The target was an HdeA family protein from Hyphomicrobiales, possibly a single domain of it. Its site centered on a helix rich in tyrosine and glycine, followed by a loop bearing hydrophobic side chains.

Target sequence: MTGRFPKIALAAFAGLACALPAAAQDEPVINMQDIDCRTMLKMGGDEQAYTLLYFHGYVSGTKADMVFNGPAFREATDKIMDFCIDNPSAALMEGFEKNR

Starting binder, a 69-residue miniprotein: DDSVKKLIKKMKQAAKKGNDEYFFFFFGQLIFELKKEKYSEKELEEIFEELKSIFKGKDFAKFFKYAIA

The two are predicted to dock like this:
Amino acid sequence: MTGRFPKIALAAFAGLACALPAAAQDEPVINMQDIDCRTMLKMGGDEQAYTLLYFHGYVSGTKADMVFNGPAFREATDKIMDFCIDNPSAALMEGFEKNR
Amino acid sequence: DDSVKKLIKKMKQAAKKGNDEYFFFFFGQLIFELKKEKYSEKELEEIFEELKSIFKGKDFAKFFKYAIA
């Protein structure tokens, strides 16, 4: 399996990647930075947890803080969840800005 | 770019160990780094291709579509 998808992935991926940014798509394009609290709260399964961890990583990047501090992140996440419950139309990032 | 390569390596290690929490945490940092610098569409396509192969077996396309838009 030397072709571990380089050729197939290149052709298919080029099409997909171009479709993403070129987005003559009529579908709504959701920017992660524009996700509101209602959308996050409605996520089920592992999607919600992964979305919150993604945002934690992004915010840690903005702070130049590369440490994964699980207890601190869990505490902040609880506060962010409370913020979002009270403010469903607010941007999820606003919850992070106030609690990270 | 060294930060991007380092983060991709960390994501690969997390994926190999099945550590989804570290994987998505490092992915968030990677997206910040990618937005901080101006990458060409070709460079982003190469990075996306690599991430897609690492993310095999998860609903990555949906989540990555949200992240890169």
């Amino acid at each position: 399996m030397t072709g571990r998808f380089p050729k197939i992935a290149l052709a298919a991926f080029a099409g997909l990647a171009c479709a993403l940014p070129a987005a003559a798509q009529d579908e709504p394009v959701i920017n992660m930075q524009d996700i509101d609290c209602r959308t996050m709260l409605k996520m089920g399964g592992d999607e919600q947890a992964y979305t919150l961890l993604y945002f934690h990583g992004y915010v840690s990047g903005t702070k130049a803080d590369m440490v994964f501090n699980g207890p601190a992140f869990r505490e902040a996440t609880d506060k962010i969840m409370d913020f979002c419950i009270d403010n469903p139309s607010a941007a999820l990032m606003e919850g992070f800005e106030k609690n990270r | 770019d060294d930060s991007v390569k380092k983060l991709i390596k960390k994501m690969k290690q997390a994926a190999k160990k099945g550590n989804d929490e570290y994987f998505f945490f490092f992915f968030g940092q990677l997206i910040f780094e990618l937005k901080k610098e101006k990458y060409s569409e070709k460079e982003l396509e190469e990075i996306f291709e690599e991430l897609k192969s690492i993310f095999k077996g998860k609903d990555f396309a949906k989540f990555f579509k949200y992240a890169i838009a």

The binder's second helix made most of the contacts, with others from its third and fourth. Each variant altered the working design, the best binder so far. All structures and binding outcomes were computed, not measured.

## Position 66

Changing tyrosine 66 to phenylalanine left predicted binding about the same. In the binder's fourth helix, Tyr66 had packed against the target's Met32 and shared a backbone hydrogen bond with it. With the binder repositioned, phenylalanine lost that bond but touched both Met32 and Ile30, perhaps an even trade.

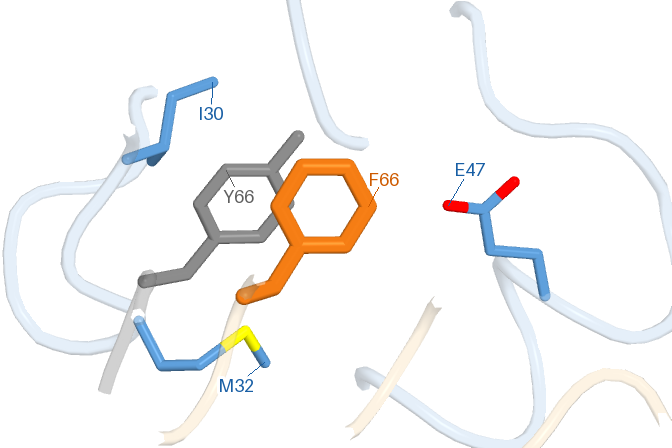
Tyrosine 66 to phenylalanine near target Ile30, Met32 and Glu47, with the old side chain gray, the new one orange and target residues blue. Throughout, dashed lines are the polar contacts of just the one model drawn; the discussion ignores those that don't recur across predictions.

## Positions 25 and 32

A variant combining phenylalanine 25 to tryptophan with phenylalanine 32 to histidine was predicted to match the working design. In the second helix, tryptophan kept the target contacts at His56, Gly57, Ser60, Phe68 and Phe73, added Met66 and Val67, and hydrogen-bonded to Ser60. Histidine retained the packing against target Tyr58, Gly61 and Thr62. Their separate effects were unresolved.

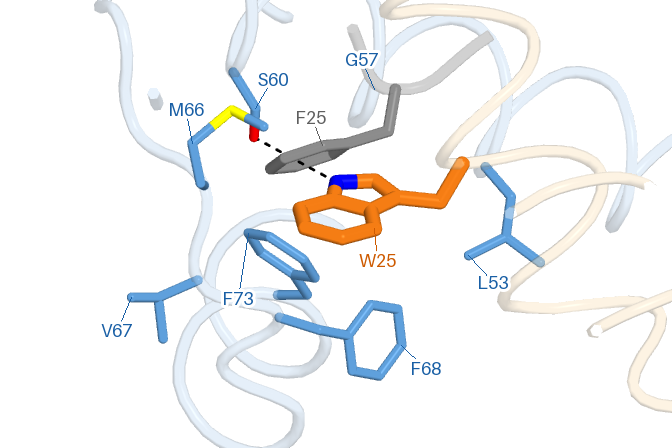
Phenylalanine 25 to tryptophan among target residues including Ser60, Met66, Phe68 and Phe73.

## Position 32

With phenylalanine 32 to asparagine, computed affinity was similar. Asparagine touched the same target residues and hydrogen-bonded to the Gly61 backbone, suggesting that an aromatic ring was unnecessary here.

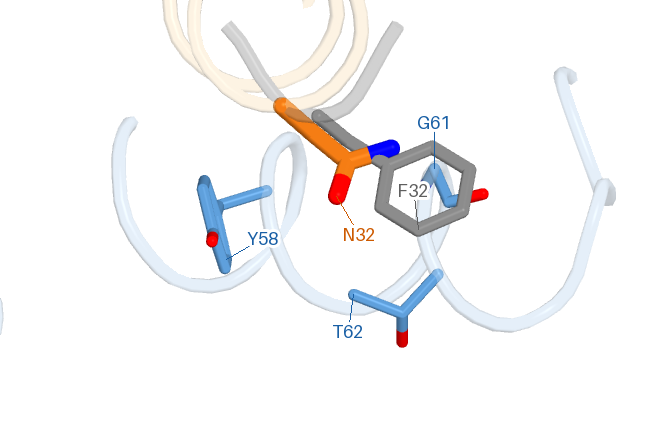
Phenylalanine 32 to asparagine beside target Tyr58, Gly61 and Thr62.

## Position 22

The model indicated that tyrosine 22 to phenylalanine left binding essentially unchanged. Either ring, projecting from the second helix, rested against the target's Phe68, so the hydroxyl seemed dispensable. Elsewhere, binder Phe63 lost contact with target Thr51.

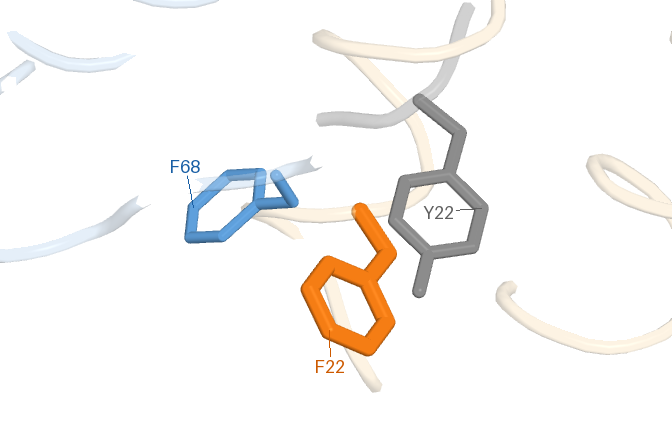
Tyrosine 22 to phenylalanine beside target Phe68.

## Position 45

The glutamate 45 to valine variant paralleled the working design in predicted binding. Neither side chain at this third-helix position touched the target consistently, and exchanging an acid for a small hydrophobic group brought no evident benefit.

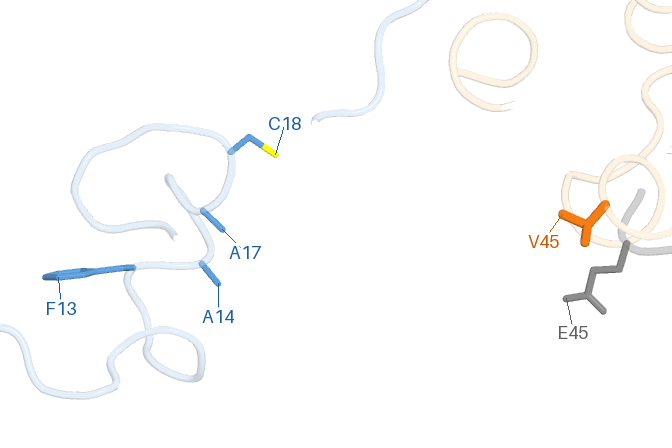
Glutamate 45 to valine near target Phe13, Ala14, Ala17 and Cys18.

## Positions 31 and 48

Expected affinity was comparable after isoleucine 31 to tryptophan together with phenylalanine 48 to isoleucine. The bulky tryptophan in the second helix kept target Tyr54 but exchanged Tyr58 for Ile30. In the third helix, isoleucine lost the contact that Phe48 had made with target Phe13. Gains and losses may have canceled.

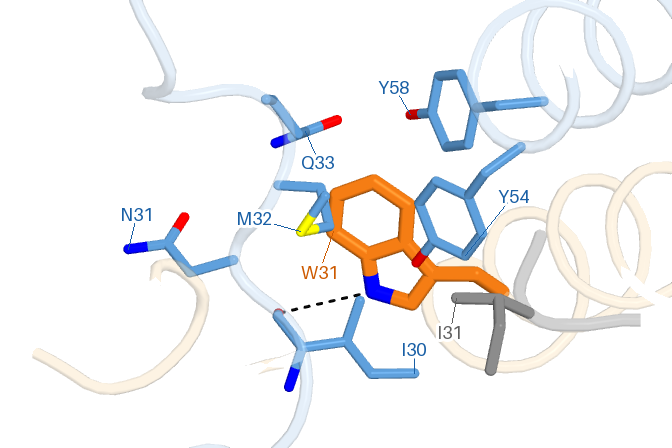
Isoleucine 31 to tryptophan near target Ile30, Tyr54 and Tyr58.

## Position 20

Changing aspartate 20 to leucine made little difference to modeled binding. Asp20, in the second helix, had both packed against and hydrogen-bonded to the target's Tyr50. Leucine kept only the packing, which apparently sufficed. The starting binder remained the working design.

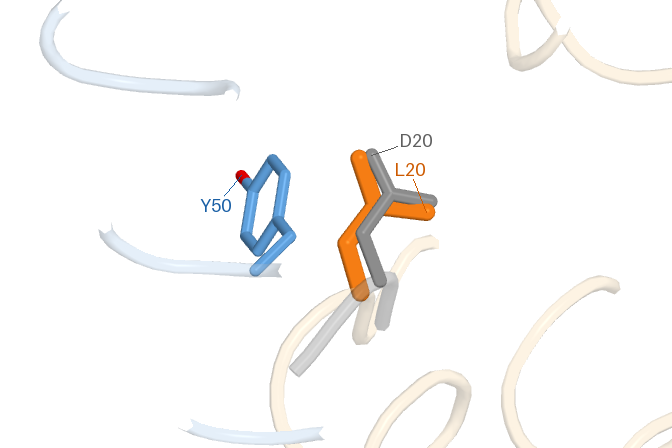
Aspartate 20 to leucine beside target Tyr50, with the old binder overlaid on the new pose.

## Position 68

The isoleucine 68 to leucine variant was predicted to bind about as well as the working design. This conservative exchange in the fourth helix involved no steady target contact before or after.

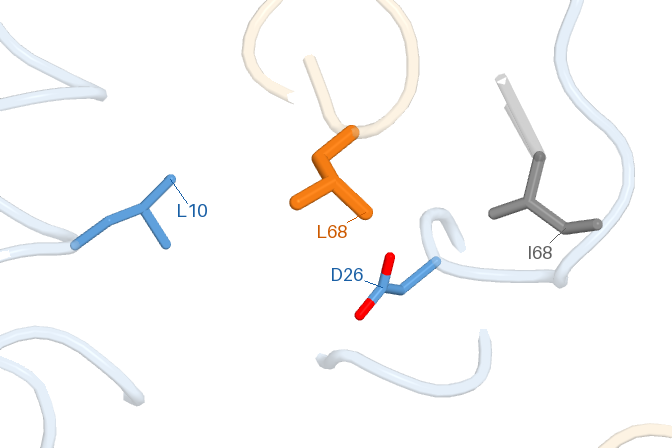
Isoleucine 68 to leucine near target Leu10 and Asp26, with the old binder overlaid on the new pose.

## Position 45 revisited

With glutamate 45 to arginine, computed affinity was higher. The binder shifted, but arginine made no steady target contact either, so contacts did not explain the gain. Because valine had been neutral, removing the acid alone seemed insufficient; positive charge may have favored the target's acidic residues at a distance. This variant became the working design.

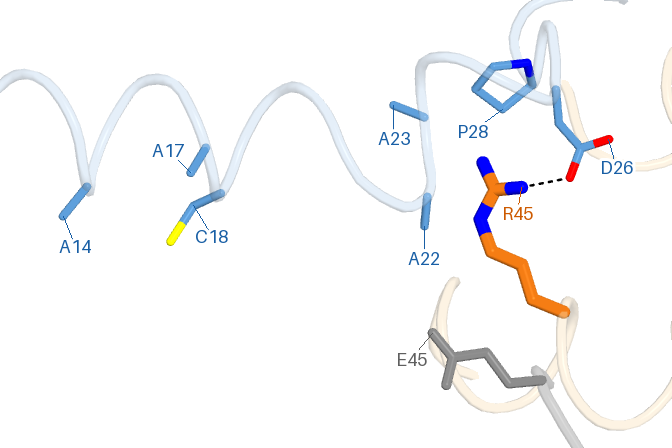
Glutamate 45 to arginine near target residues including Ala22, Ala23, Asp26 and Pro28.

## Positions 41 and 65

Pairing glutamate 41 to aspartate with lysine 65 to arginine left predicted binding level with the working design. Position 41, in the third helix, had no steady target contact either way. In the fourth, Lys65 had only grazed target Ile30, whereas arginine formed a salt bridge with Glu27. Binder Lys6 also reached target Met66, while binder Ala69 lost target Asn31. The new charge pair brought no evident net gain.

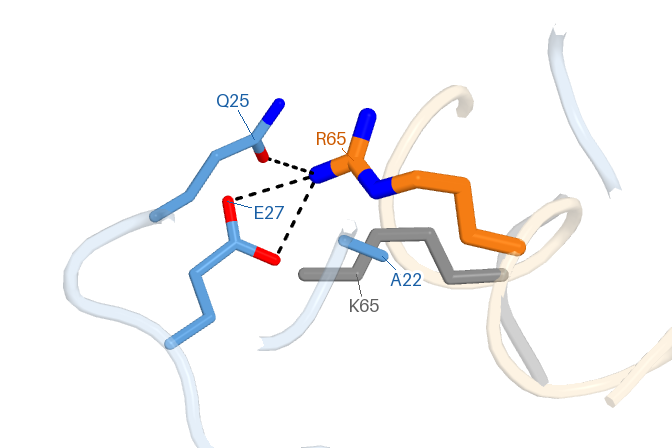
Lysine 65 to arginine near target Ala22, Gln25 and Glu27, with the old binder overlaid on the new pose.

## Positions 29 and 32

A variant combining glutamine 29 to isoleucine with phenylalanine 32 to alanine outperformed the working design in predicted binding. Gln29, in the second helix, had packed against target Gly57 and Met66 and hydrogen-bonded to the Asp65 backbone. Isoleucine lost that bond, kept the packing, added Gly61 and made a backbone hydrogen bond with Gly57. Alanine retained target Tyr58 and Gly61 but gave up Thr62.

Binder Phe25 gained target Met66 and binder Lys35 gained target Tyr58, while contacts with target Ile30 and Asn31 were lost. Compact hydrophobic side chains may have let the helix settle against the target's glycines, although neither substitution was tested alone. Both joined Arg45 in the working design.

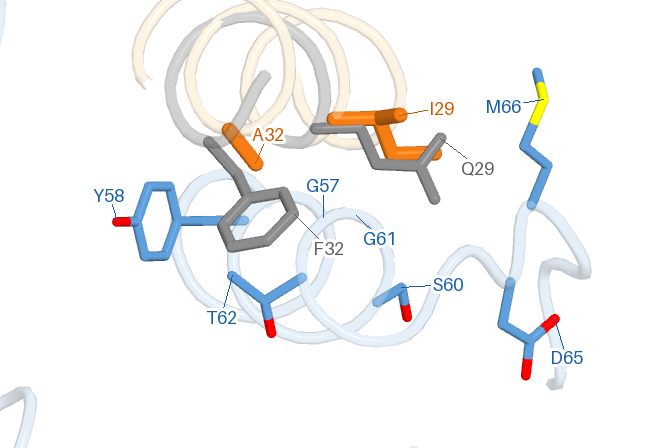
Glutamine 29 to isoleucine and phenylalanine 32 to alanine near target Gly57, Tyr58, Gly61 and Met66.

## Position 20 revisited

Aspartate 20 to lysine gave similar expected affinity. Like leucine, lysine packed against the target's Tyr50 without the hydrogen bond, suggesting that neither that bond nor the negative charge was essential.

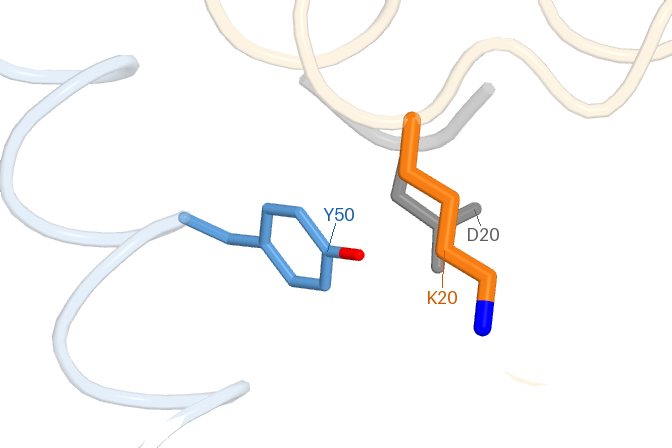
Aspartate 20 to lysine beside target Tyr50.

## Position 24

The model indicated that phenylalanine 24 to glutamine weakened binding. Phe24, in the second helix, had packed against the target's Tyr50. Glutamine touched Tyr50, Leu53 and Tyr54 and hydrogen-bonded to the Tyr50 backbone. Meanwhile, binder Phe64 gained target Phe5 and binder Phe63 lost target Thr51. Despite its wider contacts, a polar amide was probably a poor replacement for a ring on this hydrophobic patch.

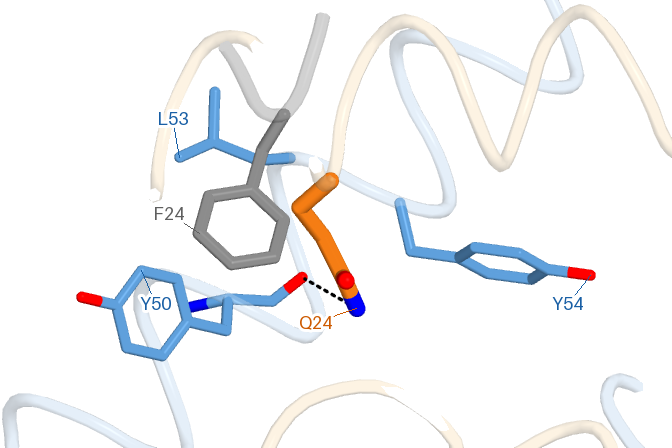
Phenylalanine 24 to glutamine beside target Tyr50, Leu53 and Tyr54.

## Position 24 revisited

The phenylalanine 24 to glutamate variant fell far below the working design in predicted binding. No reliable arrangement of the complex emerged, so new contacts could not be assigned. Burying a charge where the ring had met target Tyr50 would plausibly cost even more than burying glutamine's neutral amide.

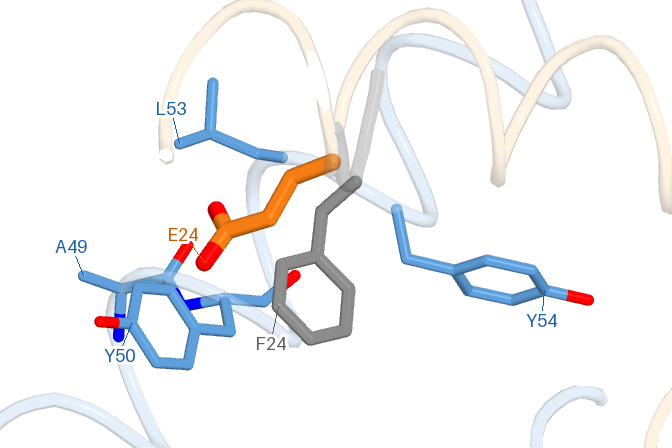
Phenylalanine 24 to glutamate near target Tyr50, Leu53 and Tyr54, with the variant overlaid on the earlier design's pose.

## Position 28

With glycine 28 to tyrosine, computed affinity was far lower, and the binder could not be placed with confidence. Gly28, in the second helix, had lightly brushed target Tyr54, Gly57 and Tyr58. Those faint contacts probably marked a close approach of the helices, with no room for a ring.

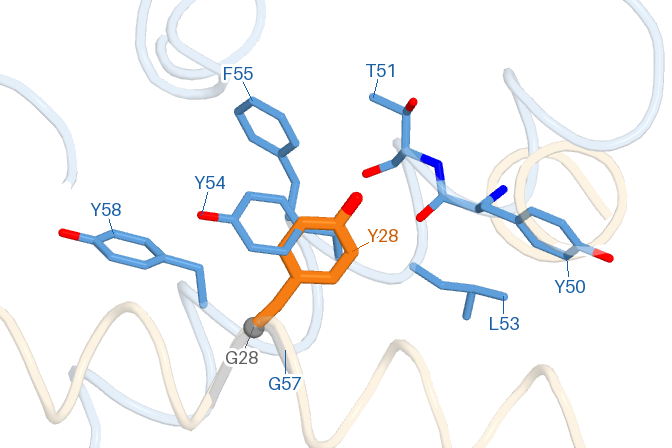
Glycine 28 to tyrosine near target Tyr54, Gly57 and Tyr58, with the variant overlaid on the earlier design's pose.

## Position 68 revisited

Changing isoleucine 68 to threonine left modeled binding about the same. Isoleucine had lacked a steady contact, and threonine merely grazed target Asn31, consistent with a peripheral position. Binder Phe64 and Tyr66 picked up target Pro28 and Glu47, respectively, without evident benefit.

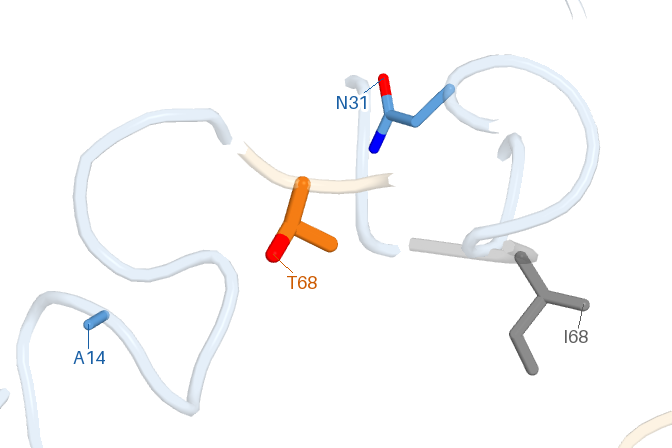
Isoleucine 68 to threonine near target Ala14 and Asn31, with the old binder overlaid on the new pose.

## The final design

The best design carried glutamine 29 to isoleucine, phenylalanine 32 to alanine and glutamate 45 to arginine. It was predicted to bind better than the starting binder, with a confidently modeled interface.

Final sequence: DDSVKKLIKKMKQAAKKGNDEYFFFFFGILIAELKKEKYSEKELREIFEELKSIFKGKDFAKFFKYAIA

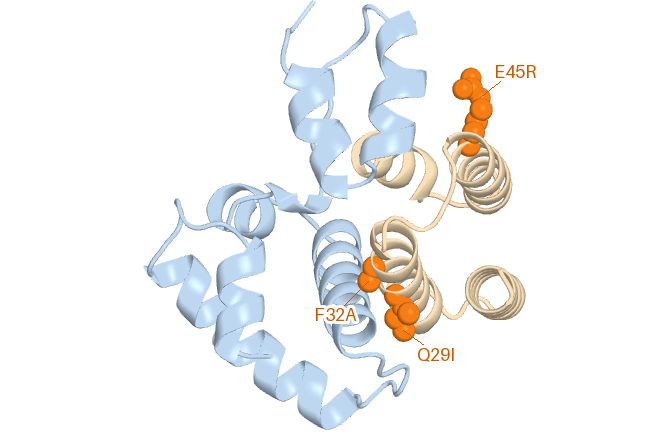
The whole final complex, with the target pale blue, the binder pale orange and side chains that differ from the start as orange spheres.

The predictions favored a binder whose second helix fitted closely against the target's Tyr50 to Gly61 stretch. They favored the ring of binder Phe24 against target Tyr50, room-saving glycine at position 28, and the compact pairing of Ile29 and Ala32 over target Gly57, Tyr58 and Gly61. A large aromatic at binder position 25 bridged the target's helix and loop, while binder Phe27 and Ile31 covered target Tyr54. Arginine was preferred at position 45, for uncertain reasons, and positions 20 and 68 tolerated varied side chains.

The choices to avoid, by these predictions, were a polar or acidic side chain at binder position 24 and a bulky one at 28. An added hydrogen bond or salt bridge did not by itself signal better predicted binding.